User: This target, a 3H domain-containing protein from the Terrabacteria group, has a loop tyrosine that sits against a nanobody's framework. How does the rest of the interface fit around it?

Target sequence: MHRSTVAVRHGTDNETIADELNLIVDLGATVLDVTVEHPLYGELTAKLQVSSRAEVAQFVHKMQELQAEPLSVLTDGYHLHTIEAPTNEVMGAVRDALRQAGYLAE

Starting nanobody: QVQLQESGGGSVQAGGSLKLSCAASGRTDSFIGTGWFRQAPGQDREFVATILFLDITGYADSVKGRFTISRDNAKNTGYLQMNSLKPEDTAVYYCAAIRYGRSPPGLEADYWGQGTQVTVSS

A model of the two together, with the target as the first chain:
């Protein structure tokens, strides 16, 4: 298993959040967490551990039930993910998919 | 009304451990988490750790790897496990409710407890 951190930026609406996460899990990778940098509280990290569309849907539904804003609202859409993939080829495909969707923060 | 009460402070030798508790009572529907802060004499109050909804956590750099924040929702109680304590950790520790503020990056601490003293001797 290979782990890498990717930086992304996109809108904070639930549809865009689900689209980003589904791009990653559809390629066979797992999103382990989301992290934002807060000027007062430092790195704020949520554990996700999502590896399927069903788990992505559960996460988005939970946010909606709690009326929770995603962490990236605090940072104008910027956030980090730790991604776990079975091979470097899958990791590269994930980065390419995020880039093509316009989500990769380079 | 939210009321917070800290407990678990005390004295310990360097390298030791303490576990602080923050019991919440009253209406908790207006805040998204809890945080721990500390203040040594002559110093500003500084952030230590926070735990928010969805188990989002954050730690000050000075305590990362040594302190762990957690909560028990059934008891409306948060905890701060402090390991590998150093004399520099000596302070009054406060818990507070965290809520969204009016403007980005809008996370505000409110409803402060009275504090619990932690003293770490060499």
């Amino acid at each position: 298993m290979h782990r890498s951190t990717v930086a992304v930026r996109h809108g904070t609406d639930n549809e865009t959040i689900a689209d980003e996460l589904n791009l990653i899990v559809d390629l066979g990778a797992t999103v382990l967490d989301v992290t934002v940098e807060h000027p007062l509280y430092g790195e704020l990290t949520a554990k996700l551990q999502v590896s399927s569309r069903a788990e992505v849907a559960q996460f988005v539904h939970k946010m909606q039930e709690l009326q929770a804003e995603p962490l990236s609202v605090l940072t104008d859409g910027y956030h980090l993910h730790t991604i776990e993939a079975p091979t470097n080829e899958v990791m590269g495909a994930v980065r390419d998919a995020l880039r093509q969707a316009g989500y990769l923060a380079e | 009304q939210v009321q917070l009460q800290e407990s678990g402070g005390g004295s310990v030798q360097a390298g030791g451990s303490l576990k602080l508790s923050c019991a919440a009572s009253g209406r908790t529907d207006s805040f998204i988490g809890t945080g721990w802060f500390r203040q040594a004499p002559g110093q500003d109050r500084e952030f230590v750790a926070t735990i928010l909804f969805l188990d989002i956590t954050g730690y000050a750099d000075s305590v990362k790897g040594r302190f762990t924040i957690s909560r028990d929702n059934a008891k409306n109680t948060g905890y701060l496990q402090m390991n590998s304590l150093k004399p520099e950790d000596t302070a009054v520790y406060y818990c507070a409710a965290i809520r969204y503020g009016r403007s980005p990056p809008g996370l505000e601490a409110d409803y402060w407890g009275q504090g619990t003293q932690v003293t770490v001797s060499s």

Advisor: Every structure and binding effect here is calculated, not measured. Numbering runs sequentially along each chain, without an antibody scheme.

That tyrosine, target Tyr41, meets framework Phe37 and Phe47 and CDR3 Leu107. The nanobody's CDR2 lies between a target strand carrying Leu44, Thr45 and Ala46 and helical residues including Leu66 and Leu71. Its Thr57 forms a backbone hydrogen bond with target Thr45.

User: What does Ile56Trp do in CDR2?

Advisor: It is predicted to bind far better. Isoleucine touches target Leu44, Ala46 and Leu71. Tryptophan keeps these and adds Val34, Thr35, Val36 and Thr45, so its broad ring probably covers a largely nonpolar surface that isoleucine leaves partly open. Nanobody Leu52, Phe53 and Tyr100 also settle against target Leu71. This becomes the best design so far.

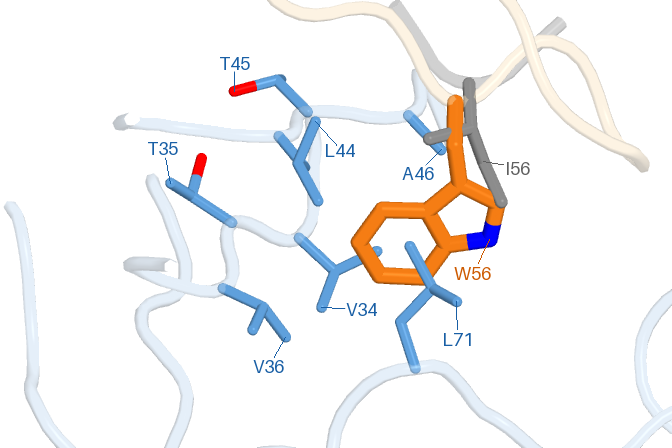
Ile56Trp beside target Val34, Val36, Leu44 and Leu71, with the old side chain gray, the new one orange and target residues blue. Dashes in these pictures mark polar contacts in a single prediction; the text goes by what most predictions agree on, which may be fewer bonds.

User: Building on that, what about Tyr100Phe/Leu107Ile in CDR3?

Advisor: The pair is predicted to be very damaging. Tyr100 hydrogen-bonds to the backbone of target Glu69 and rests on Leu71 and Leu74, while nanobody Leu107 contacts target His38, Tyr41 and Leu74. One mutation removes a hydroxyl and the other moves a branch point, but no reliable pose emerges to show which matters.

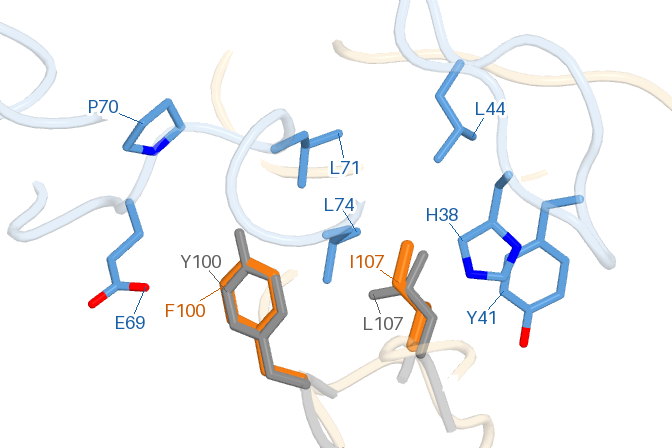
Tyr100Phe/Leu107Ile with target His38, Tyr41, Glu69, Leu71 and Leu74.

User: And Trp56Ser/Gly106Phe?

Advisor: This variant is predicted to bind much worse, and its placement is uncertain. Serine is too small to span the target strands as Trp56 does. Phenylalanine adds bulk in CDR3, where glycine only grazes target Leu74. Either could be responsible.

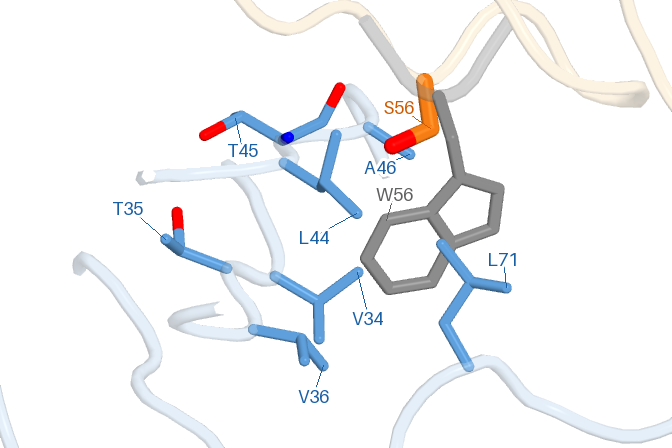
Trp56Ser, overlaid on the earlier design's pose, with target Val34, Val36, Leu44 and Leu71.

User: How does Trp56Ile/Pro104Tyr compare?

Advisor: It is predicted to bind worse. Isoleucine gives up target Val34, Thr35 and Val36, and nanobody Leu52 and Tyr100 leave target Leu71. In CDR3, position 104 trades target Leu74 for Pro39. A salt bridge between framework Lys64 and target Glu43 returns, but the gains apparently fall short of the losses.

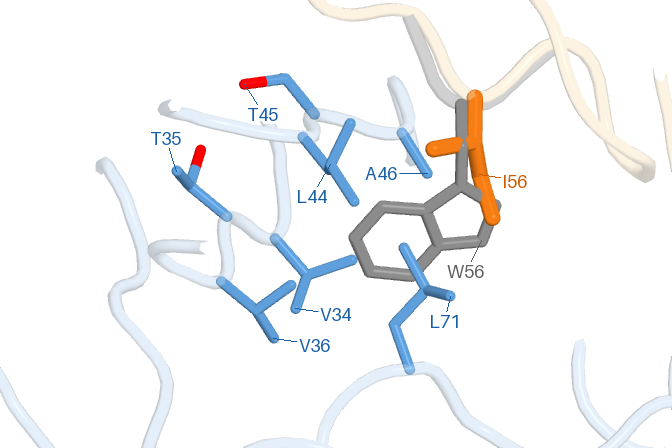
Trp56Ile with target Val34, Thr35, Val36, Leu44 and Leu71.

User: What about Trp56Ile/Pro105Gly?

Advisor: Together they are predicted to be highly damaging. Position 56 again covers less of the strands. Glycine keeps Pro105's backbone hydrogen bond to target His38 but loses the ring's packing against His38 and Pro39, and it may loosen CDR3. Nanobody Tyr100 also loses its hydrogen bond. With Trp56 gone too, glycine's share is unclear.

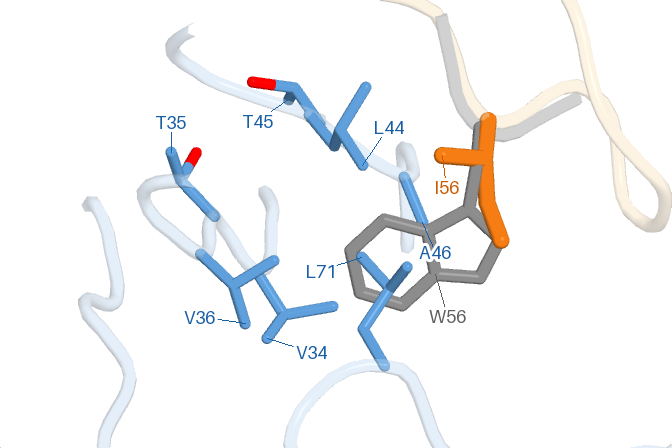
Trp56Ile among target Val34, Val36, Thr45, Ala46 and Leu71.

User: What does Tyr100Val do alone?

Advisor: The variant is predicted to bind far worse. Tyrosine reaches target Glu69, Leu71 and Leu74, whereas valine makes no lasting contact. Nanobody Pro105 also loses its hydrogen bond to target His38. Being hydrophobic seems insufficient here without the length to reach the helix.

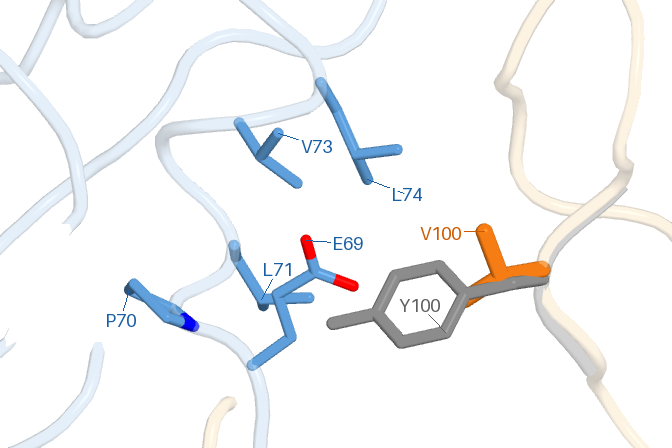
Tyr100Val with target Glu69, Leu71, Val73 and Leu74.

User: And Pro105Arg?

Advisor: This mutation is predicted to be severely damaging, leaving no dependable pose. Proline fits against target His38 and Pro39 while restricting its own backbone. A long, charged arginine may spoil both that fit and the shape of CDR3.

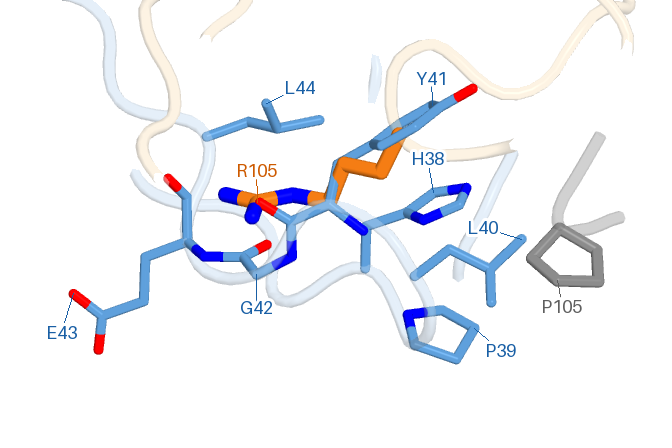
Pro105Arg, superimposed on the earlier design's pose, with target His38, Pro39 and Tyr41.

User: How does Trp56Met/Leu107Thr fare?

Advisor: It is predicted to bind much worse, with no trustworthy placement. Methionine lacks tryptophan's flat face for the target strands, and threonine is shorter and more polar than the leucine lying against target Tyr41 and Leu74. Both plausibly weaken nonpolar packing, though their effects cannot be separated.

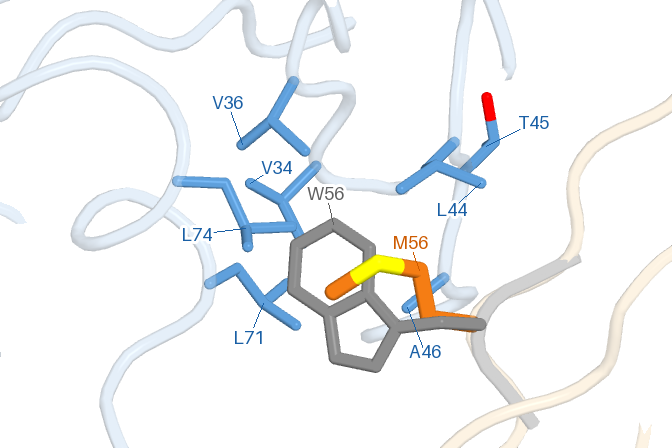
Trp56Met with target Val34, Val36, Leu44, Ala46 and Leu71.

User: What happens with Leu52Phe/Gly106Asp?

Advisor: The combination is predicted to be damaging. In CDR2, phenylalanine keeps leucine's contact with target Leu71 and adds Leu44, but nanobody Tyr100 loses Leu71. Aspartate finds no steady partner where glycine brushes target Leu74. A charge beside that nonpolar residue may be costly, or the new ring may disturb its neighbors.

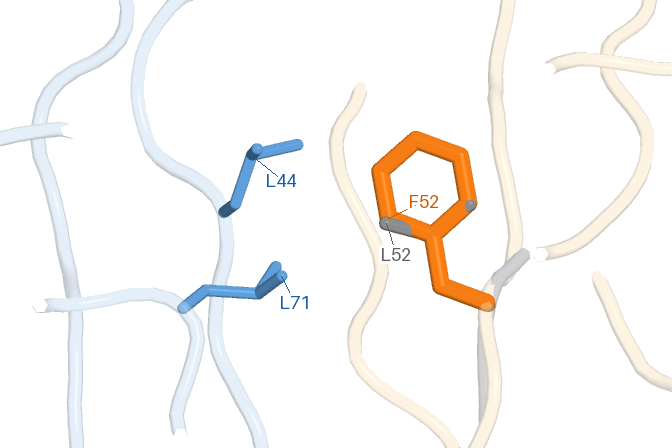
Leu52Phe with target Leu44 and Leu71.

User: And Thr57Tyr/Tyr100Trp?

Advisor: This pair is predicted to be advantageous. Tyr57 preserves the backbone hydrogen bond with target Thr45 and now packs against that residue too. Trp100 gives up tyrosine's hydrogen bond but lies across target Glu69, Leu71, Val73 and Leu74. Nanobody Phe53 gains target Glu69, while Trp56 loses target Thr35.

Wider packing probably outweighs the lost bond, though neither mutation can take sole credit. Both join Trp56 in the best design so far.

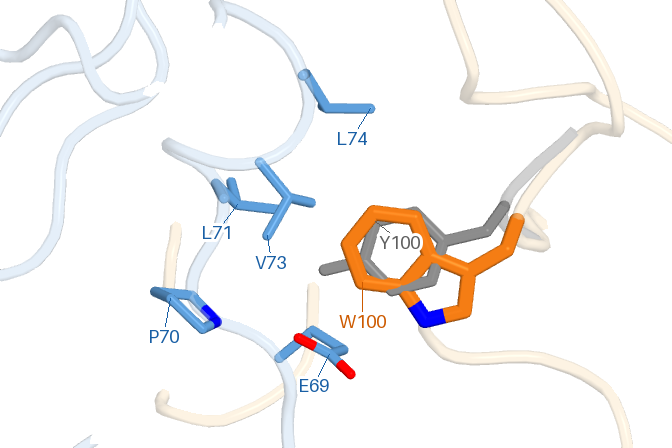
Tyr100Trp with target Glu69, Leu71, Val73 and Leu74.

User: From there, what does Phe53Trp/Ala109Pro do?

Advisor: It is predicted to bind better. In CDR2, Trp53 keeps target Ala68 and Glu69 but loses Leu71. Pro109, like alanine, only skims target Tyr41, although it may stiffen CDR3. Nearby, nanobody Leu54 gains target Ala68, Trp56 regains Thr35 and Pro105 reaches Val73, while nanobody Leu52 and Leu107 lose packing on target Leu71 and His38, respectively.

These mixed shifts do not clearly explain the gain. Both mutations carry forward into the best design so far.

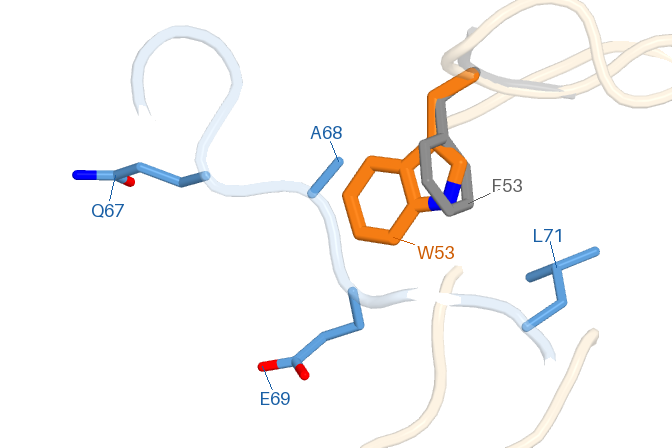
Phe53Trp with target Gln67, Ala68, Glu69 and Leu71.

User: What about Leu54Trp/Ile98Val?

Advisor: This variant is predicted to bind far worse. CDR2 Leu54 nestles against target Lys62, Met63, Leu66 and Ala68. Tryptophan reaches Phe59 but loses Met63 and Ala68, suggesting a poorer fit against this helix. CDR3 position 98 has only marginal contact with target Tyr41 either way. New contacts with the target's His38 loop come with losses at Thr35 and Val73.

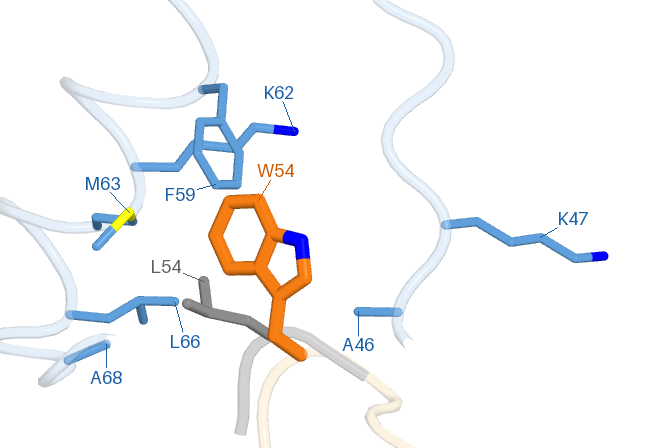
Leu54Trp with target Phe59, Lys62, Met63, Leu66 and Ala68.

User: And Ile98Ala by itself?

Advisor: It is predicted to be very damaging, and no convincing pose results. Ile98 hardly touches target Tyr41, so direct contacts do not explain this. Its bulk may support CDR3 from within.

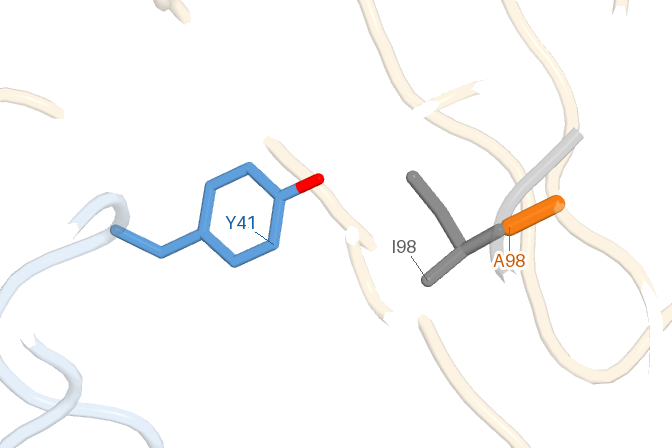
Ile98Ala with target Tyr41.

User: How about Leu54Phe/Trp100Phe?

Advisor: That variant is predicted to bind worse. Phe54 gains target Phe59 but loses Ala68. Phe100 holds target Glu69, Val73 and Leu74 but no longer reaches Leu71, and nanobody Pro105 leaves target Val73. The smaller ring at 100 may cover too little, though position 54 could contribute.

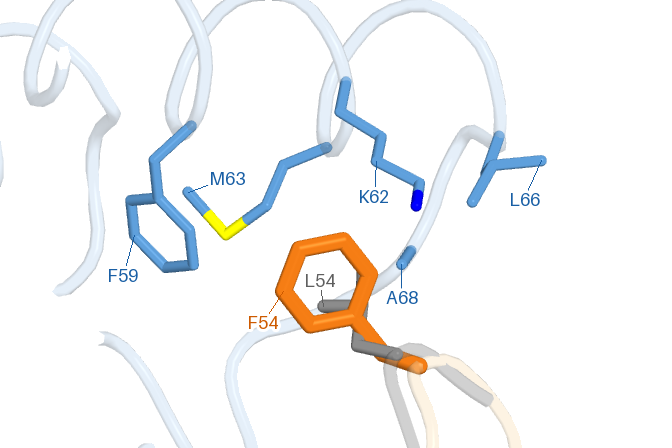
Leu54Phe with target Phe59, Lys62, Met63, Leu66 and Ala68.

User: And Leu54Phe/Trp100Ile?

Advisor: Here the mutations are predicted to be strongly damaging. Phe54 retains leucine's partners, but Ile100 has no stable target contact. Only position 100 differs from the previous variant, so the steeper drop points to isoleucine. Like valine, it seems unable to replace a ring against the target helix.

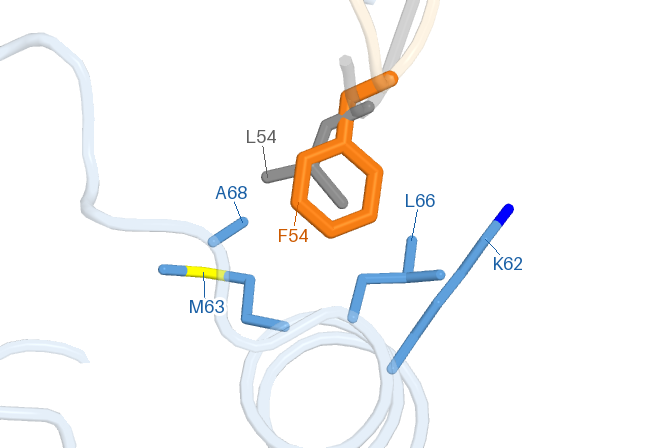
Leu54Phe with target Lys62, Met63, Leu66 and Ala68.

User: What does Trp53Arg/Gly106Leu do?

Advisor: It is predicted to bind much worse. Arginine abandons tryptophan's packing on target Ala68 and Glu69, merely brushing Leu66 and Gln67, and forms no salt bridge with Glu69. Leu106 touches target Leu74 as lightly as glycine does. Lost ring packing is a plausible cause, as is an altered CDR3 shape.

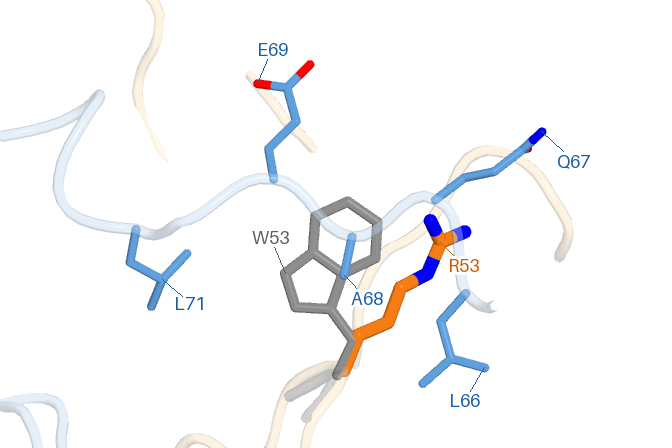
Trp53Arg with target Leu66, Gln67, Ala68 and Glu69.

User: And Leu52Glu/Arg102Tyr?

Advisor: The pair is predicted to be highly damaging, with no reliable pose. Leu52 sits just at the edge of target Leu44 and Leu71, a nonpolar setting that may suit glutamate poorly. CDR3 Arg102 grazes target Glu69, so tyrosine could remove a helpful attraction. Such faint contacts leave the cause uncertain.

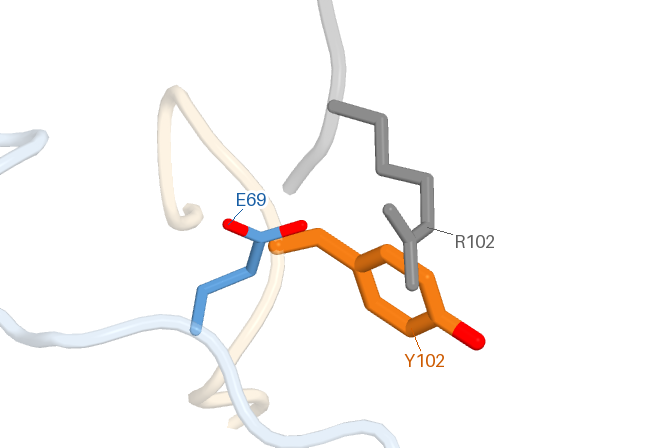
Arg102Tyr, placed on the earlier design's pose, with target Glu69.

User: Which design comes out best overall?

Advisor: The one carrying Phe53Trp/Ile56Trp/Thr57Tyr/Tyr100Trp/Ala109Pro. It is predicted to bind far better than the start, and its interface is modelled with confidence.

Final nanobody: QVQLQESGGGSVQAGGSLKLSCAASGRTDSFIGTGWFRQAPGQDREFVATILWLDWYGYADSVKGRFTISRDNAKNTGYLQMNSLKPEDTAVYYCAAIRWGRSPPGLEPDYWGQGTQVTVSS

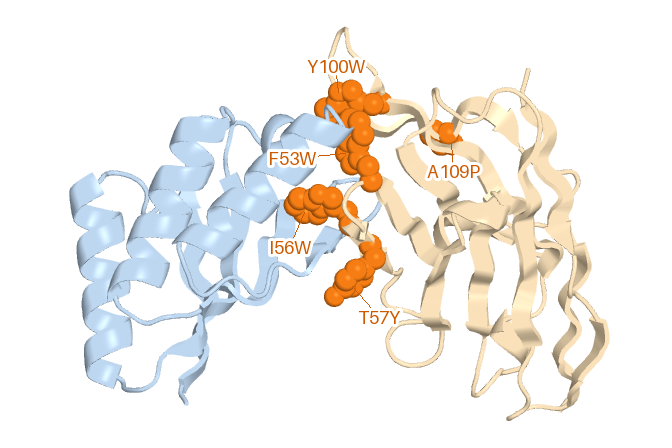
The final complex, with the target pale blue, the nanobody pale orange and side chains that differ from the start as orange spheres.

User: What does this target want from a binder?

Advisor: The predictions favor broad aromatic packing. The clearest case is tryptophan at nanobody position 56, spanning the target's Val34 and Leu44 strands and Leu71. Position 100 also needs a large ring, against target Glu69, Leu71, Val73 and Leu74. Trp100, Tyr57, Trp53 and Pro109 are favored, though each is supported only as part of a pair.

The favored design keeps position 57's backbone bond to target Thr45, and it surrounds target Tyr41 with nanobody Phe37, Phe47 and Leu107. It also retains its own Leu54 against the target helix, along with Ile98, Pro105 and Gly106, which may shape CDR3.

The predictions argue against smaller side chains at 56, 98 and 100, and against arginine at 105. On weaker evidence from paired mutations, they also disfavor rings at 54, charges at 52 and 53, and replacing Gly106 or Leu107.